The binder covers a mostly helical surface near the N-terminus of a DUF1804 family protein from Pseudomonas aeruginosa, where charged side chains lie beside a hydrophobic patch.

Target: MAHPKETRDALRRAYVLDRQSLEVAAAMFGVSGTARRWKQQAEAEGDDWDKAQSAQLLAGGGLEDVARQVLAGLVTQFQATMEAIQVDVDIKSPP

Starting nanobody: QVQLQESGGGLVQPGGSLRLSCAASGTDISEYVVGWYRQAPGKERELVASIGDGDRTYYAESVEGRFTISRDNVKNTLYLQMNSLKPEDTAMYYCRDMYKDSWGQGTQVTVSS

Here is the predicted structure of the unmutated complex.
């Protein structure tokens, strides 16, 4: 049984990285009643998912996808690297 | 730790059928949202179908009515039944655990005369 934080993190990834609409992502995770509230709460905490999605698009997410595929066979390491890249893209402005 | 292994891809004629399988370990696919993505040459990876809690399913509009996602929670295996295949379905197909954010290596599906 998935923890609510795990579901929120997965929802964020679908919205920000995969550029799924919030409605589709919410439906996939069964959180249609709470997804917008989570997005608003994240914004209030300084994590604006719309800005993160725009930053990911401008950074050319296709190159990150190619990098992931070149490292075939390093699935766990690859996923950790892409999460780090996503964080860097989300905070592209100087810290 | 999470391992996803796809199989069942191949070369098939338009109108044909294939069934993809994804054997999972290190994750319990009955507890999470799992699904299939595909990536054609020169295109971005796109969601094809997902299955989540209570066997809730989602299908991309381009495959709805032709593809069926399912899972066997005893075997911890995800399936994609692909019918009425078209050349535009040609792609590398990937299995994904969307909570652990884990991907399989992919299996190639080629639909060509």

All complexes here are modelled, so structures and outcomes are predictions rather than measurements. Numbering is sequential, following no antibody scheme, and residues are the binder's unless marked as the target's. Each mutant is built on and compared with the template, the best design so far.

## Mutant 1

In CDR2, S50 touches target M28. In CDR3, Y99 lies against target A2, E6, T7 and F29, hydrogen-bonding to T7, while D101 forms a salt bridge with target R13. Is S50T+Y99R+D101S an upgrade?

Result: No, a predicted downgrade, with no reliable binding pose. Removing an acid and adding a positive charge near target R13 may be responsible.

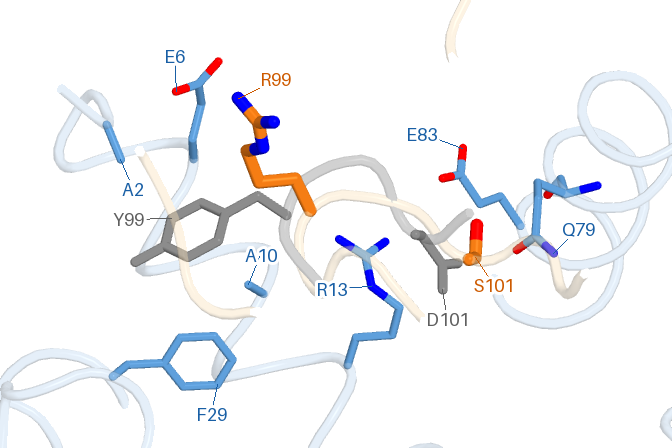
Y99R+D101S overlaid near target E6, R13 and F29, with old side chains gray, new ones orange and target residues blue. Dashes in these pictures mark polar contacts in a single prediction; the description keeps to bonds found in a majority of the models.

## Mutant 2

Does Y99S+D101Y, replacing the same ring and salt-bridging acid, tend to improve or spoil binding?

Result: It tends to spoil predicted binding, and the binder's placement becomes uncertain. Serine probably covers too little surface, and tyrosine lacks aspartate's charge.

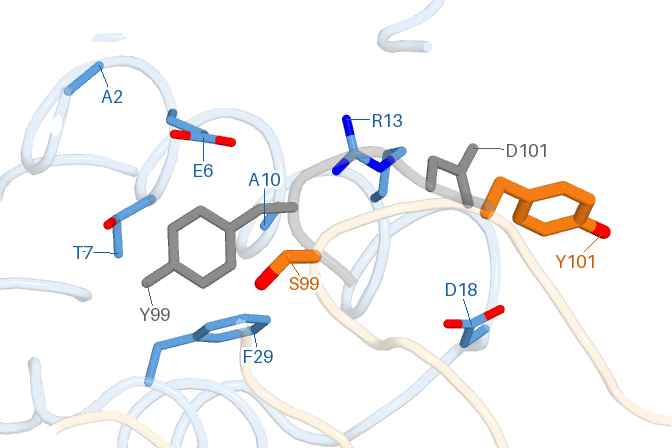
Y99S+D101Y beside target T7, R13 and F29.

## Mutant 3

R96 in CDR3 pairs with target D18, though it sits near the like-charged target R13. What's the verdict on R96Y+Y99W, which also enlarges the ring against target F29?

Result: Unfavorable: much weaker predicted binding, with no dependable pose. The lost charge pair or tryptophan's bulk could explain it.

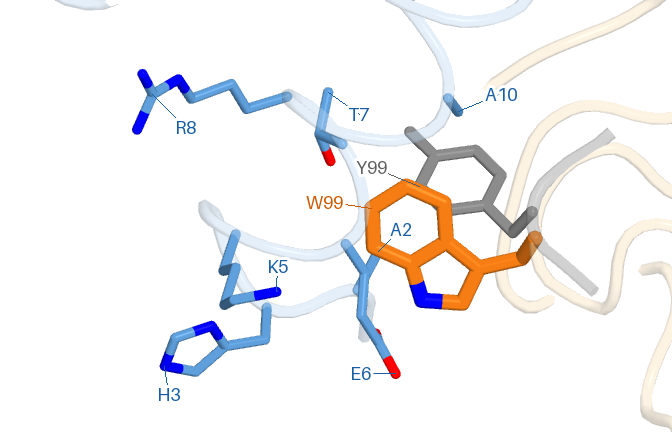
Y99W overlaid near target A2, E6 and T7.

## Mutant 4

Y32 in CDR1 touches target A2, R56 in CDR2 touches target G30, and S102 in CDR3 has no steady partner. True or false: Y32I+R56H+S102A costs some binding.

Result: False; predicted binding is about the same. None of the new residues holds a steady contact, and Y99 leaves target A2, suggesting that the lost contacts matter little.

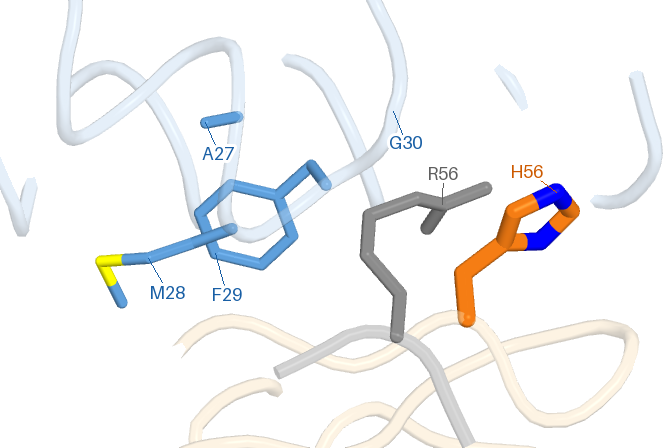
R56H beside target A27, M28 and G30.

## Mutant 5

In CDR2, I51 makes no lasting contact, while Y58 rests on target V24 and M28. Is I51Y+Y58N an upgrade?

Result: Yes, a predicted upgrade, and the new template. Y51 grazes target M28, and N58 packs against it. The binder shifts: framework Y37 and L47 meet target D18 and Q20 respectively, and D53 forms a backbone-to-backbone hydrogen bond with target M28. Y32, L47 and R56 lose their earlier packing. The smaller side chain at 58 may permit this reseating, though neither mutation is tested alone.

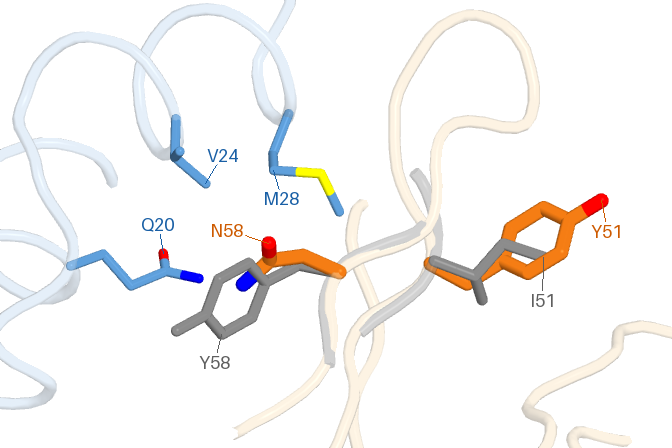
I51Y+Y58N near target Q20, V24 and M28, with the old binder overlaid on the new pose.

## Mutant 6

In CDR2, S50 brushes target Q20 and M28, and G52 just reaches the latter. Does S50G+G52A tend to improve or spoil binding?

Result: It tends to spoil predicted binding badly, leaving no clear pose. Such light contacts hardly explain this, but the loop may need glycine's small size or flexibility at 52.

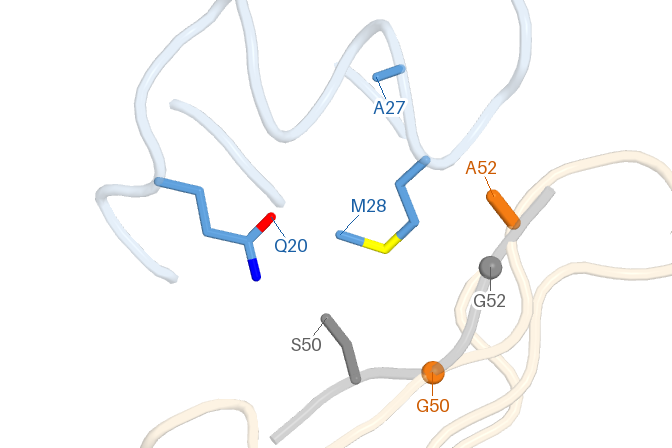
S50G+G52A beside target Q20, A27 and M28.

## Mutant 7

What's the verdict on S50K+G52L, at those same positions bordering target M28?

Result: Unfavorable: far weaker predicted binding. No convincing complex emerges, plausibly because the longer side chains crowd target M28.

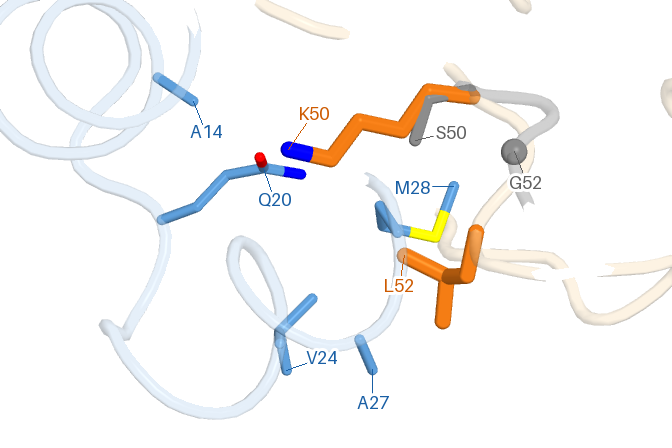
S50K+G52L overlaid near target Q20, V24 and M28.

## Mutant 8

R96 bridges to target D18, and Y99 still contacts target E6, T7 and F29. True or false: R96L+Y99K costs some binding.

Result: True, much predicted binding is lost, and the pose is unresolved. Leucine cannot keep the salt bridge, and lysine probably packs less well than tyrosine.

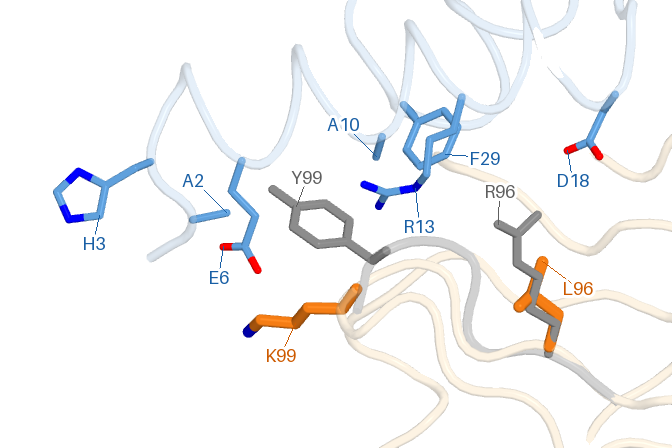
R96L+Y99K overlaid near target E6, R13, D18 and F29.

## Mutant 9

V33 in CDR1 sits against target M28 and F29, sharing the latter with Y99. Is V33Q+Y99W an upgrade?

Result: No, a steep predicted downgrade, without a trustworthy pose. Polar glutamine may suit this hydrophobic patch poorly, and tryptophan may not fit.

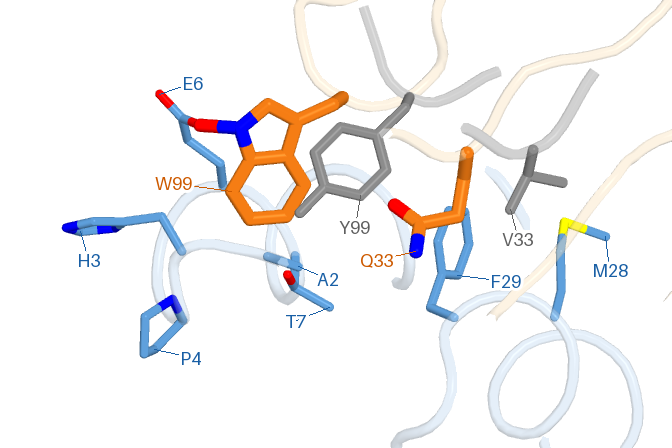
V33Q+Y99W beside target E6, M28 and F29.

## Mutant 10

S50 and N58 adjoin target M28, while Y99 touches target E6 and F29. Does S50T+N58T+Y99D tend to improve or spoil binding?

Result: It tends to spoil predicted binding severely, and the new contacts are uncertain. Aspartate at 99 would likely sacrifice packing and repel target E6.

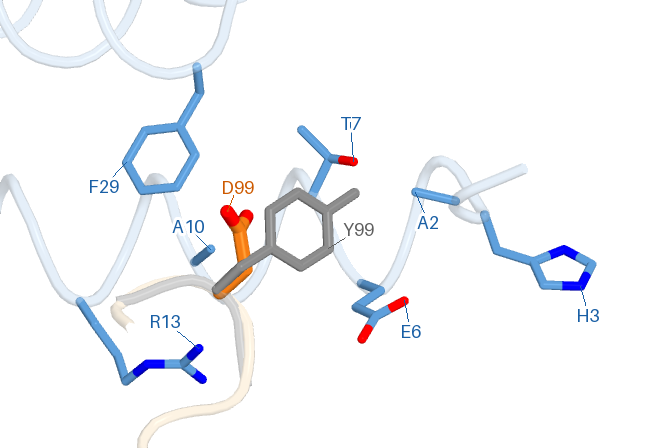
Y99D overlaid near target E6, T7 and F29.

## Mutant 11

G52 skims target M28, while R56 now packs against target A27 and hydrogen-bonds to its backbone. What's the verdict on G52S+R56Y?

Result: Unfavorable: weaker predicted binding. S52 hydrogen-bonds to the target M28 backbone, Y56 covers target A27 and M28, and N58 bonds to target Q20. However, the R56 hydrogen bond disappears, and D53 loses its backbone bond and its packing against target G30. The exchange seems to cost more than it returns.

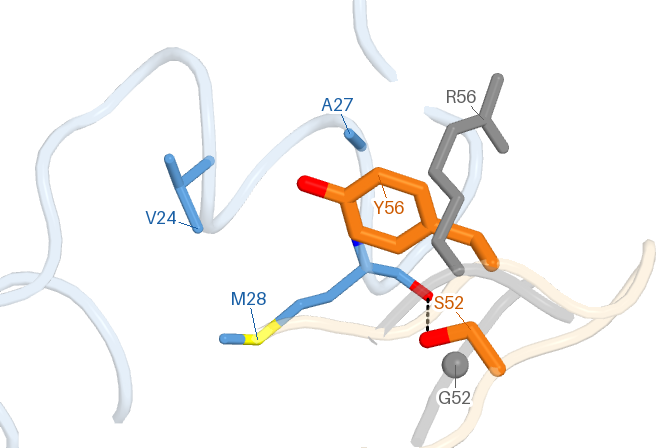
G52S+R56Y beside target V24, A27 and M28.

## Mutant 12

In CDR3, M98 and Y99 make backbone hydrogen bonds to target R13, and Y99 also bonds to target T7. True or false: M98R+Y99I costs some binding.

Result: False; it gains predicted binding and becomes the template. Both backbone bonds survive. R98 adds a salt bridge to target D18, packs against target F29 and, along with N58, hydrogen-bonds to target Q20. I99 still touches target E6, T7 and F29. Arginine's new partners probably drive the gain, while isoleucine appears to pack well enough without tyrosine's ring or hydroxyl.

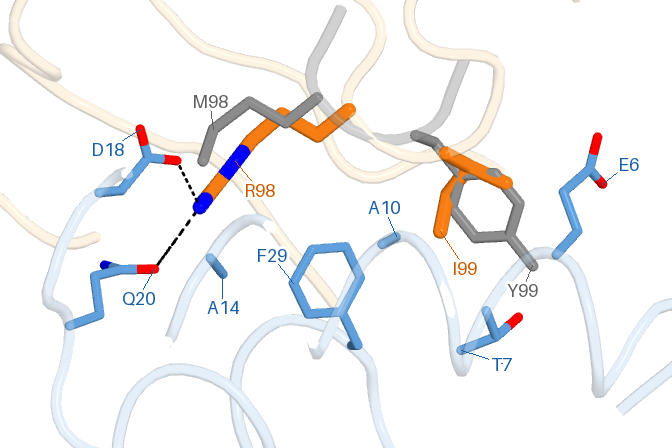
M98R+Y99I beside target E6, D18, Q20 and F29.

## Mutant 13

R98 pairs with target D18, and D101 with target R13. Is R98N+D101R an upgrade?

Result: No, a large predicted downgrade, with no settled pose. Neither salt bridge can persist, and R101 probably repels target R13.

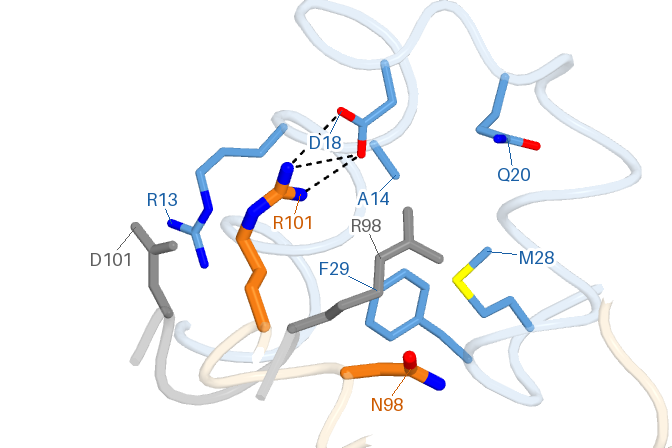
R98N+D101R beside target R13, D18 and Q20.

## Mutant 14

N58 contacts target Q20 and M28, while D101 holds target R13. Does N58S+D101K tend to improve or spoil binding?

Result: It tends to spoil predicted binding greatly, and the binder cannot be placed reliably. Charge reversal is again a likely cause, and serine may fall short of target Q20.

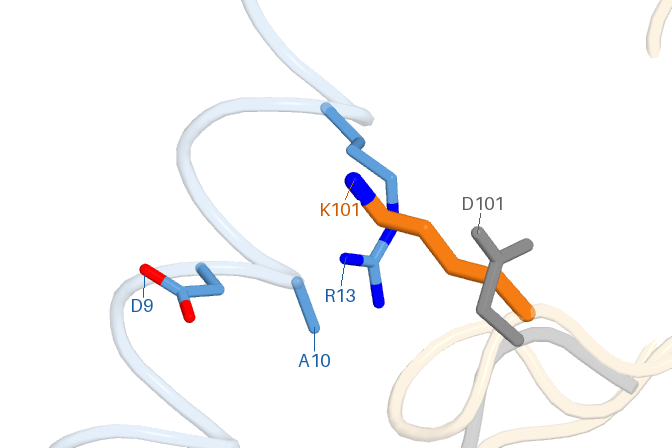
D101K overlaid near target D9, A10 and R13.

## Mutant 15

V33 leans on target F29, and D101 on target R13. What's the verdict on V33L+D101F?

Result: Unfavorable: much weaker predicted binding, with the pose in doubt. Losing the acid may be costly even without repulsion, although leucine could also crowd target F29.

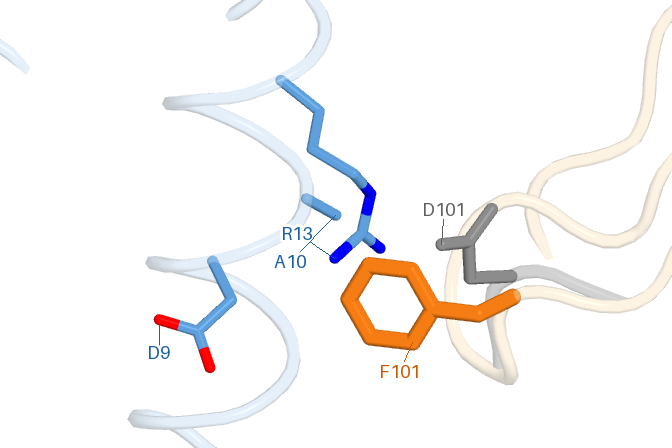
D101F overlaid near target D9, A10 and R13.

## Mutant 16

V34 in CDR1 has no steady target contact, Y51 grazes target M28, and D53 meets target M28 and G30. True or false: V34F+Y51I+D53H costs some binding.

Result: False; predicted binding improves, making this the template. F34 stays off the target, the restored I51 still grazes it, and H53 keeps aspartate's contacts. Target M28 gains packing from V33 and S50 but loses it from N58. Subtle repacking may help, but the contacts do not single out a mutation.

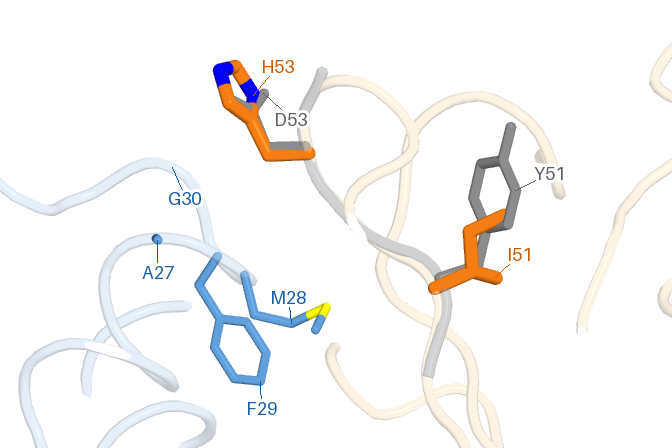
Y51I+D53H beside target M28, F29 and G30.

## Mutant 17

R96 still pairs with target D18, and I99 lies against target E6 and F29. Is R96N+I99R an upgrade?

Result: No, a major predicted downgrade. R99 keeps isoleucine's contacts, but N96 has no steady partner. The binder shifts, S50 leaves target M28, and D101 loses its salt bridge. This suggests that R96 helps position CDR3, though R99 may share the blame.

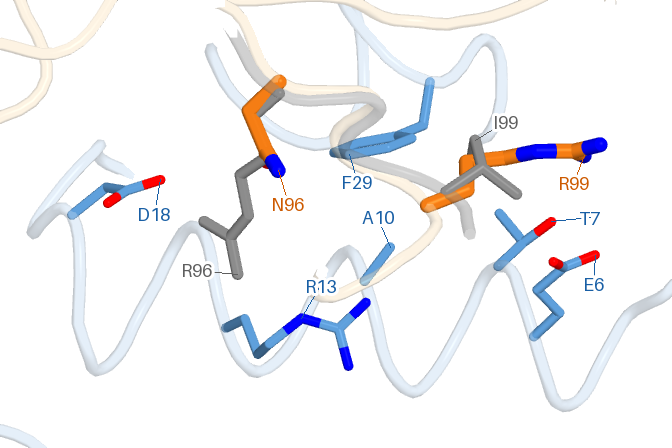
R96N+I99R beside target E6, R13, D18 and F29.

## What the target wants

Mutant 16 is the best design, predicted to bind far better than the start. It carries V34F+D53H+Y58N+M98R+Y99I.

Final sequence: QVQLQESGGGLVQPGGSLRLSCAASGTDISEYVFGWYRQAPGKERELVASIGHGDRTNYAESVEGRFTISRDNVKNTLYLQMNSLKPEDTAMYYCRDRIKDSWGQGTQVTVSS

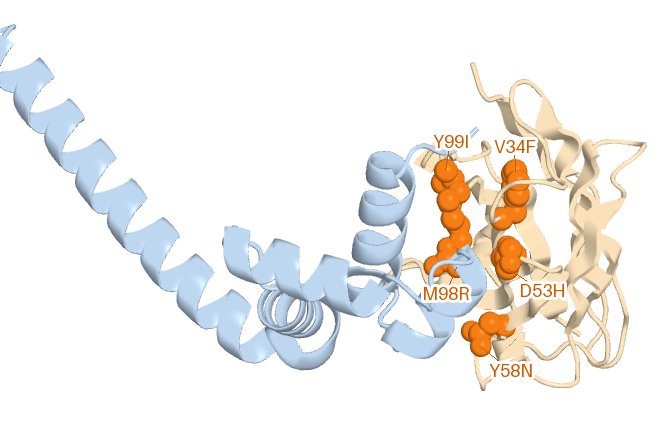
The final complex, with the target pale blue, the binder pale orange and side chains that differ from the start as orange spheres.

The predictions favor a CDR3 that matches the target's charges: R96 and R98 for target D18, D101 for target R13, and K100 for target E6. The framework contributes too, with E44 pairing with target R19, and Y37 and L47 packing against target D18.

They also favor compact hydrophobic side chains, V33 and I99, against target F29. In CDR2, they favor small S50 and G52 beside target M28, a backbone hydrogen bond to it from position 53, and polar N58 for target Q20.

Designs fare worse in the models whenever they replace R96 or D101, enlarge V33 or G52, alter S50, or put serine, tryptophan or a charged residue at 99. Every mutant combines mutations, so these individual preferences remain inferences.